Client: The target is a DUF1488 domain-containing protein from Alcaligenaceae, and the binder is a nanobody.

Target: MAAIWEIAVVEDGAVFWLETGHRYVACRCTTDVLRRVERSTGLSGVAALRAAEDELVEEASRRLAEREDLPLRLAYHD

Starting design: QVQLQESGGGLVQAGGSLRLSCAASGGTDSIIKMAWFRQAPGKAREFAAGIEVLSKTTDYEDSVKGRFTISRDNAKNTMYLQMNSLKPEDTAVYYCAAGINPRSTSLSDPATYDYWGKGTQVTVSS

Modelled complex:
Amino acid sequence: MAAIWEIAVVEDGAVFWLETGHRYVACRCTTDVLRRVERSTGLSGVAALRAAEDELVEEASRRLAEREDLPLRLAYHD
Amino acid sequence: QVQLQESGGGLVQAGGSLRLSCAASGGTDSIIKMAWFRQAPGKAREFAAGIEVLSKTTDYEDSVKGRFTISRDNAKNTMYLQMNSLKPEDTAVYYCAAGINPRSTSLSDPATYDYWGKGTQVTVSS
């Protein structure tokens, strides 16, 4: 089961580790992604990202399957 | 397997400075945190400073706050400990440690670190 760990807000967005299988993968989301998650959850910072865990896991897993360079960069789509 | 190699230890007079390095190799993408622990003769290994790799969040043992600064160069996979205003009680073997399990939140708990270097001696003379 995939999960995210060590969520932190940083200067240019946020970072966390994606747990998938038996490994941990570095992920970074942009400020735009963070703001979008904050708007959709009504929360801020780490609390917002934790509340959107399923969405973040889905997006990070998709990019990992596409074999993107690490850290995985979660960006605004659409 | 992660391998850790410390360097930069030595003999220094009280009030002096040293910079320790810990070069990481092998499986370095899995490293989520790194730390320096130290052990004086006849004493338990104790936390000195730690850093989370992604967030760069740091933590320090109270007795070294303001004198020691931990940092990491991501491109070189190398962690540093800048030690200023050294005191005789800082005399110890300094160990580099790396953890690969982000489920643990503690920077200061040695049980949460999976790989350890062989240590480098720091001796501070009065």
């Amino acid at each position: 089961m995939a999960a995210i760990w060590e969520i932190a807000v940083v200067e240019d967005g946020a970072v966390f580790w994606l747990e998938t299988g038996h490994r941990y993968v570095a992920c970074r989301c942009t400020t735009d992604v963070l703001r979008r998650v904050e708007r959709s959850t009504g929360l801020s910072g780490v609390a917002a990202l934790r509340a959107a865990e399923d969405e973040l896991v889905e997006e990070a897993s998709r990019r990992l399957a596409e074999r993107e360079d690490l850290p995985l960069r979660l960006a605004y789509h659409d | 397997q992660v391998q850790l190699q410390e360097s930069g230890g030595g003999l220094v007079q009280a009030g002096g400075s040293l910079r320790l390095s810990c070069a990481a190799s092998g499986g370095t993408d899995s490293i989520i945190k790194m730390a320096w622990f130290r052990q004086a003769p006849g004493k338990a290994r104790e936390f000195a400073a730690g850093i989370e790799v992604l967030s760069k969040t740091t933590d320090y043992e109270d007795s070294v706050k303001g004198r020691f600064t931990i940092s990491r160069d991501n491109a070189k996979n190398t962690m540093y400990l800048q030690m200023n205003s050294l005191k005789p009680e800082d005399t110890a073997v300094y160990y580099c440690a790396a953890g690969i399990n982000p489920r643990s939140t503690s920077l200061s708990d040695p049980a949460t670190y999976d790989y350890w270097g062989k240590g480098t001696q720091v001796t501070v003379s009065s």

How does the nanobody sit?

Consultant: Structures and effects on binding here are all computed, not measured. Numbering is sequential along each chain, not by an antibody scheme. In CDR1, I32 rests on the target's W17. In CDR2, L54 lies across target strand residues V15, F16, W17 and A26, while E52 is near the target's like-charged E6. In CDR3, N101 hydrogen-bonds to target Y24, and P102 nestles against target W5, E6, W17 and Y24. Its neighbor R103 leans on W5, forms a salt bridge with target E19 and hydrogen-bonds to Y24.

Client: What does the swap R103F do to the binder?

Consultant: It is disfavored by the calculation, and the variant has no reliable placement. Phenylalanine could plausibly lie against target W5, but it cannot replace arginine's bonds to E19 and Y24.

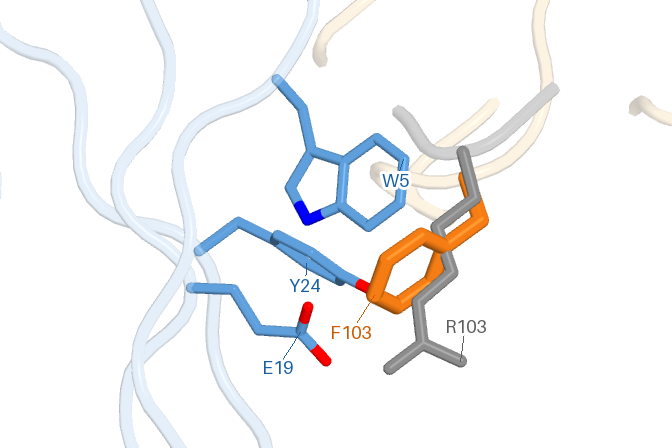
R103F overlaid on the earlier pose near W5, E19 and Y24, with the old side chain gray, the new one orange and target residues blue. The close-ups each come from a single predicted structure, whose polar contacts are dashed; the text goes by what most predictions agree on, which may be fewer bonds.

Client: And R103N?

Consultant: This variant is less likely to bind, by the model, and its pose is uncertain. Asparagine is polar, but probably too short to cover target W5, and it offers E19 no charge.

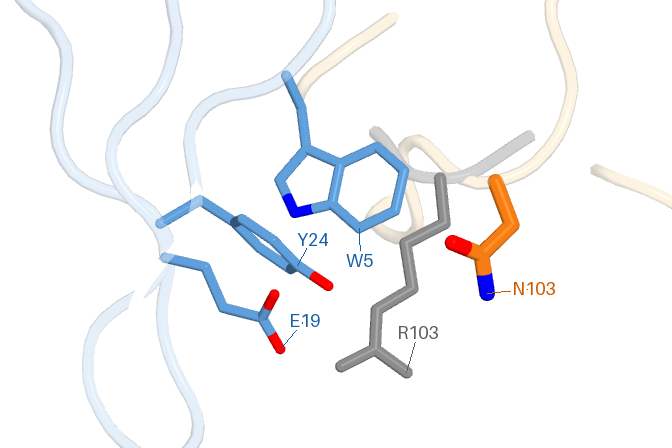
R103N with target W5, E19 and Y24.

Client: What about L54F, S55W and R103K together?

Consultant: The calculation disfavors them and settles on no clear pose. L54 fits against the target's strands, while S55 only grazes target A8, V10 and V15. Large rings could crowd that area, and lysine lacks arginine's flat hydrogen-bonding tip, but the effects cannot be separated.

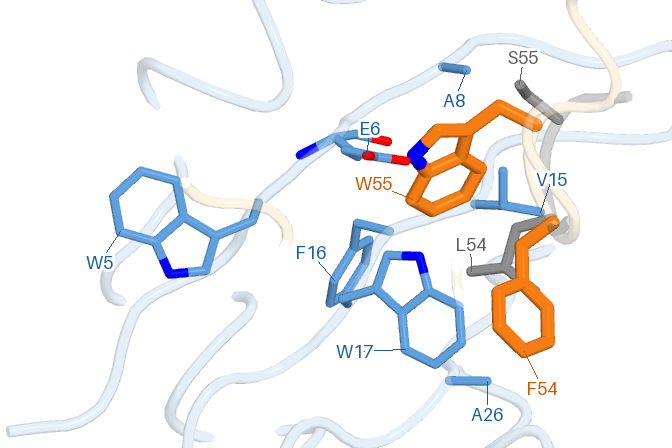
L54F and S55W overlaid on the earlier pose, near target V15, F16, W17 and A26.

Client: How does I32L fare in CDR1?

Consultant: By the model, it is less likely to bind, with no dependable pose. Leucine is the same size as isoleucine but branches farther from the backbone, which may fit poorly against target W17.

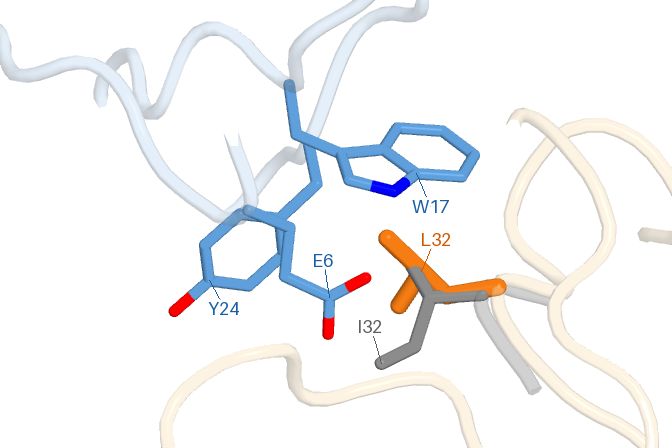
I32L with target E6, W17 and Y24.

Client: And I32V?

Consultant: The calculation favors it, so it becomes the incumbent, the best design so far. Valine still rests on target W17, so the contacts don't explain the gain. The site may prefer a compact side chain that branches near the backbone.

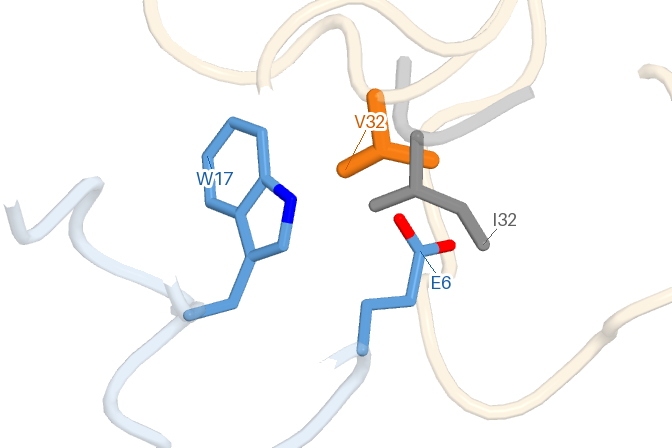
I32V with target E6 and W17.

Client: With V32 in place, what does R103Y do?

Consultant: It is strongly disfavored by the calculation, and no trustworthy pose emerges. Tyrosine offers a ring and a hydrogen-bonding group, yet neither supplies a positive charge for target E19.

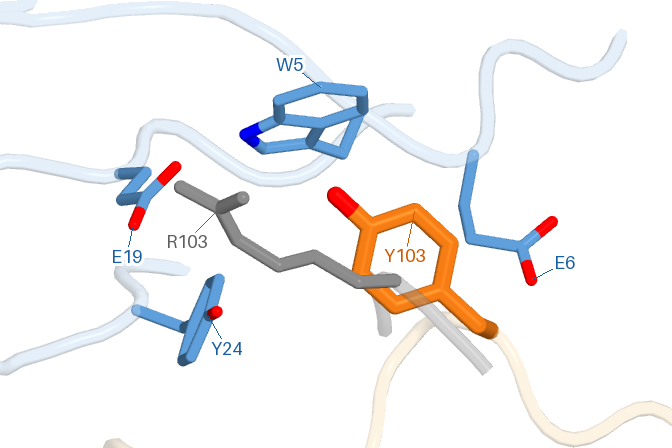
R103Y with target W5, E6, E19 and Y24.

Client: And R103W?

Consultant: Binding is far less likely, by the model, and the placement is unresolved. Tryptophan gives up the salt bridge to target E19 and may be too bulky beside W5 and Y24.

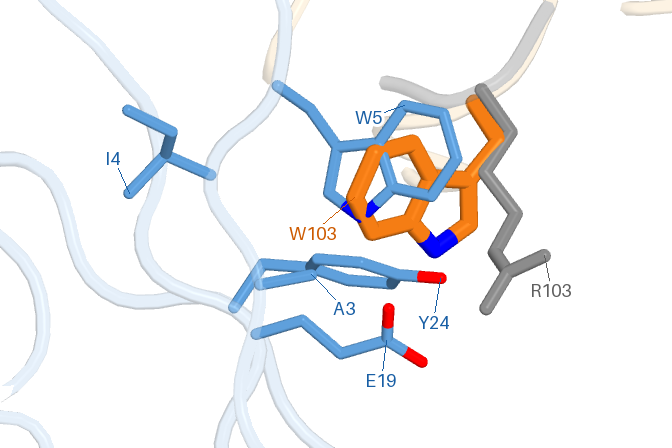
R103W overlaid on the earlier pose, near target W5, E19 and Y24.

Client: What happens with K33R in CDR1?

Consultant: This swap is favored by the calculation and joins V32 in the incumbent. Lysine has no consistent contact with the target, whereas arginine forms a salt bridge with its E6. The longer reach and broader charged tip probably allow that pairing.

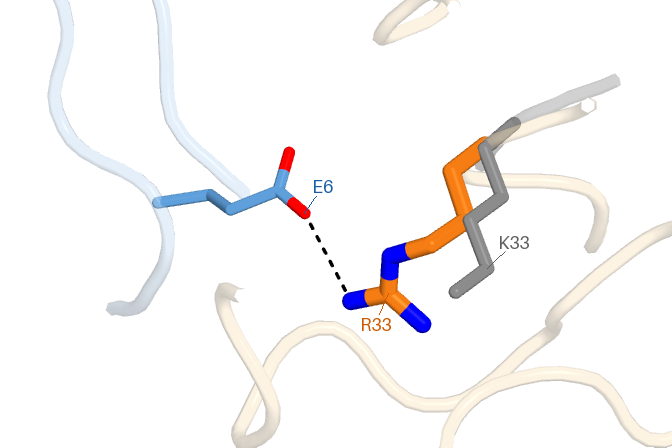
K33R with target E6.

Client: How about S55N, P102R and S104N?

Consultant: The combination is much less likely to bind, by the model, and has no convincing pose. S55 only brushes the target, as S104 does at target E6, while P102 sits among target W5, W17 and Y24. Putting a long charged residue there is a plausible cause, though it isn't isolated.

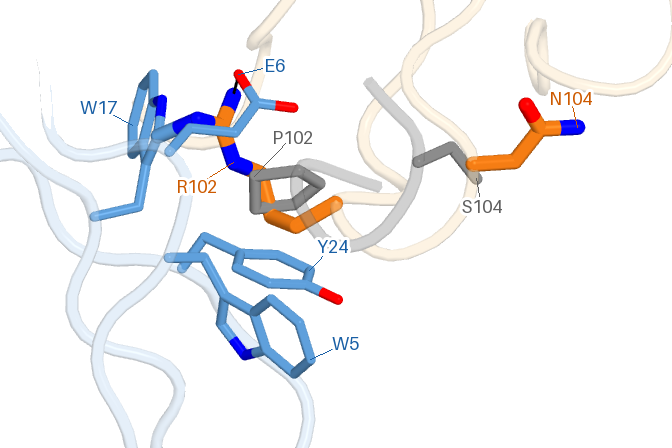
P102R and S104N with target W5, E6, W17 and Y24.

Client: What does R103W do now that R33 is present?

Consultant: Again the calculation strongly disfavors it, leaving the pose in doubt. R33 apparently cannot compensate for losing R103's bonds to target E19 and Y24.

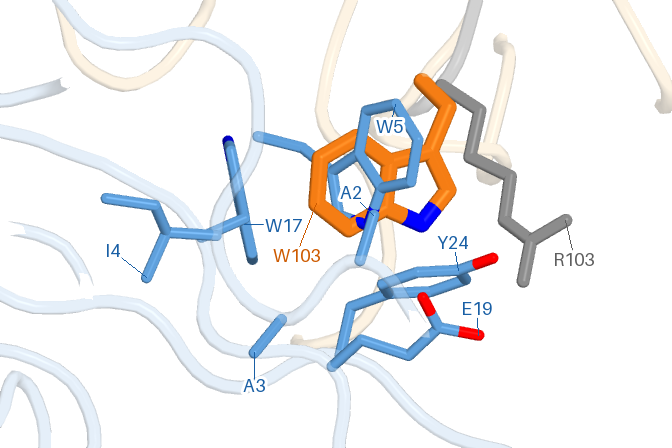
R103W overlaid on the earlier pose, with target residues including W5, W17, E19 and Y24.

Client: And N101F in CDR3?

Consultant: The model makes this variant less likely to bind. The ring lies against target Y24 in place of a hydrogen bond, and R103's backbone gains a hydrogen bond to target E6. However, R33 loses its salt bridge to E6, and R103 loses both W5 and its bridge to E19. The added bulk seems to unsettle the surrounding contacts.

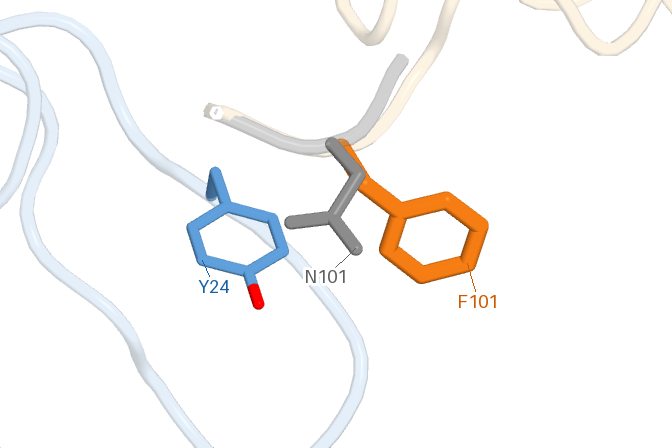
N101F with target Y24.

Client: What about its neighbor, with I100V?

Consultant: The calculation is essentially indifferent, so the incumbent keeps I100. Both side chains only skim target Y24, which suggests little depends on the removed methyl group.

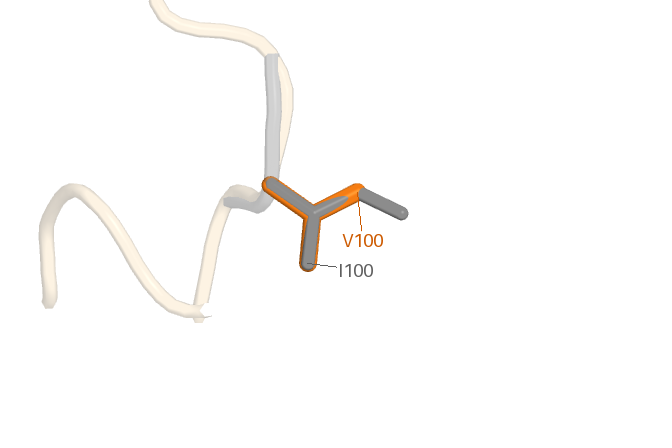
I100V, with no target residue close enough to be drawn.

Client: What does E52Y do in CDR2?

Consultant: It makes the nanobody more likely to bind, by the model, and enters the incumbent. Glutamate puts a negative charge near target E6, while tyrosine lies against that residue. Relieving the repulsion and adding contact appear to outweigh the accompanying loss of R33's salt bridge.

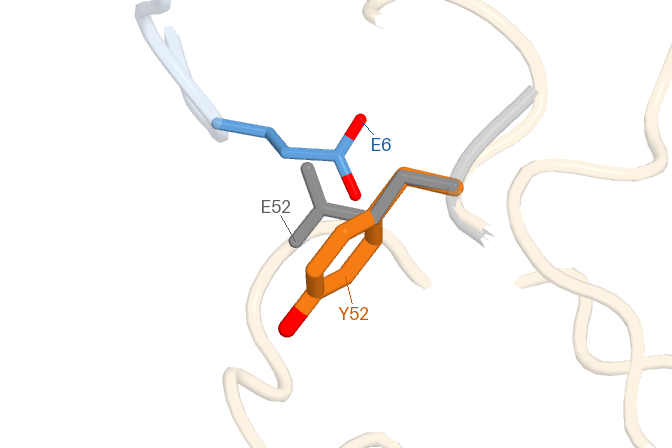
E52Y with target E6.

Client: And Y52W from there?

Consultant: That is disfavored by the calculation. Tryptophan also rests on target E6, but the binder's N101 loses its hydrogen bond to target Y24. The larger ring may shift the fit nearby.

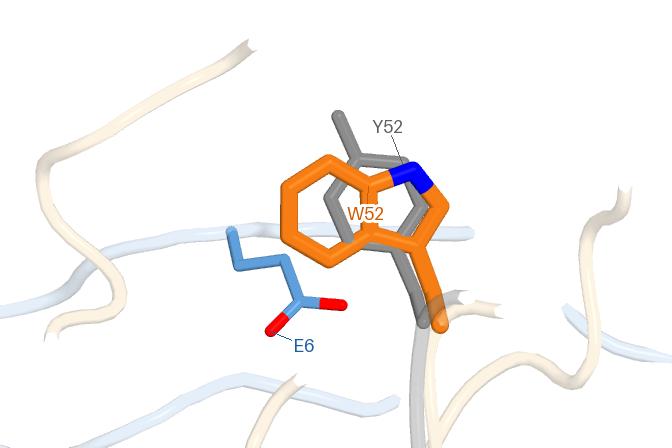
Y52W with target E6.

Client: How do Y52K, N101Y and R103I fare together?

Consultant: They leave the binder less likely to bind, by the model. K52 still lies against target E6, without a salt bridge, and P102 picks up contact with E6. Y101 trades the hydrogen bond to target Y24 for packing. I103 merely grazes E6, giving up target W5 and E19. That loss may matter most, but no swap is isolated.

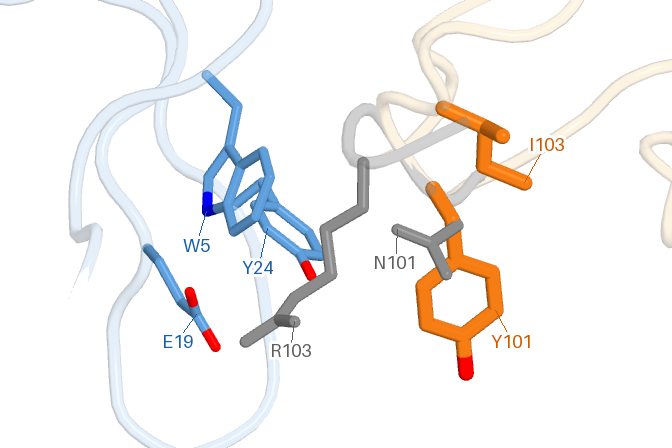
R103I and N101Y with target W5, E19 and Y24.

Client: And R103M alone?

Consultant: The calculation disfavors it. Methionine preserves the contact with target W5 but loses the salt bridge to E19, suggesting that a long nonpolar side chain does only part of arginine's job.

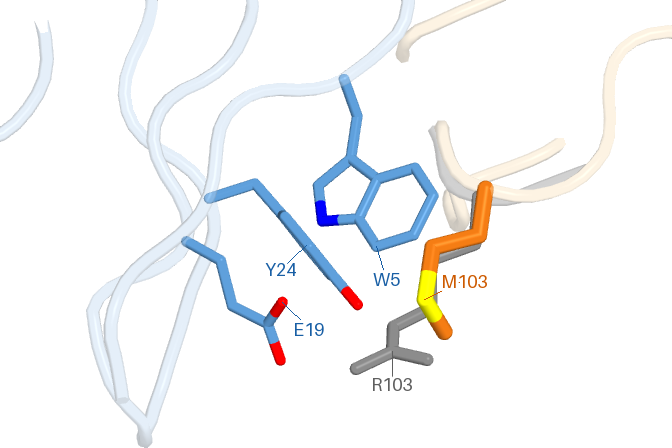
R103M with target W5, E19 and Y24.

Client: What about P102A?

Consultant: Binding is about as likely as before, by the model, and P102 stays. Alanine keeps contact with target W17 and Y24 while losing W5, so proline's ring seems dispensable here.

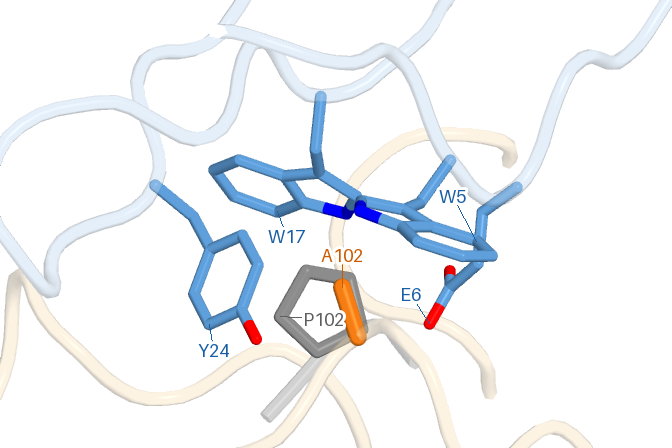
P102A with target W5, E6, W17 and Y24.

Client: And K56E, T57R and N101S together?

Consultant: The set is favored by the calculation, and the incumbent takes all three. Position 56 has no lasting target contact before or after. T57 has none either, but R57 hydrogen-bonds to the backbone of target V9. S101 only brushes target Y24, giving up asparagine's hydrogen bond. The new bond from CDR2 may help, though no single swap can take the credit.

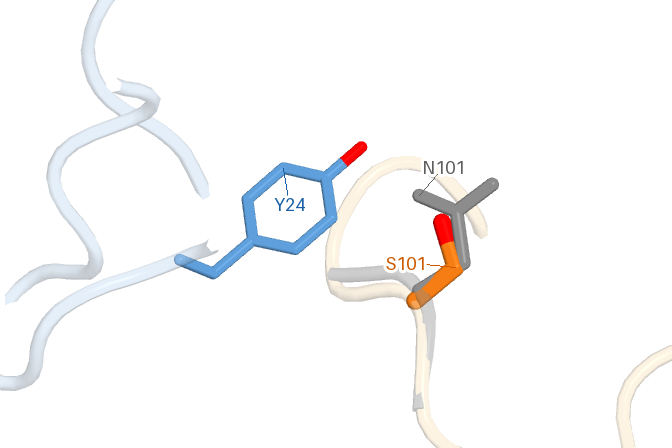
N101S with target Y24.

Client: Which design is best overall?

Consultant: The one carrying I32V, K33R, E52Y, K56E, T57R and N101S. It is far more likely to bind than the start, by the model, and its interface is predicted with confidence.

Final design: QVQLQESGGGLVQAGGSLRLSCAASGGTDSIVRMAWFRQAPGKAREFAAGIYVLSERTDYEDSVKGRFTISRDNAKNTMYLQMNSLKPEDTAVYYCAAGISPRSTSLSDPATYDYWGKGTQVTVSS

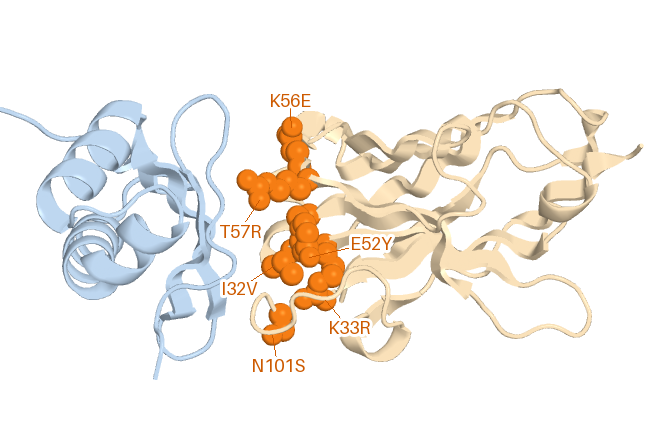
The whole final complex, with the target pale blue, the binder pale orange and side chains that differ from the start as orange spheres.

Client: What does this target want from a binder?

Consultant: The predictions favor compact nonpolar side chains against its strands, with polar contacts around them. That means valine at binder position 32 on target W17, and a small residue at 102, proline or alanine, against W17 and Y24. L54 covers target V15, F16, W17 and A26, though it is never varied alone.

Above all, they favor arginine at 103, which combines packing on target W5, a salt bridge to E19 and a hydrogen bond to Y24. Tyrosine at 52 suits target E6. Arginine at 57 reaches the backbone of target V9, but is favored only as part of a set. R33 is favored when introduced, although its salt bridge does not persist.

The predictions argue against replacing R103, especially with tyrosine or tryptophan. They also discourage leucine at 32, a bulky ring at 101, and either glutamate or tryptophan at 52, beside the target's E6.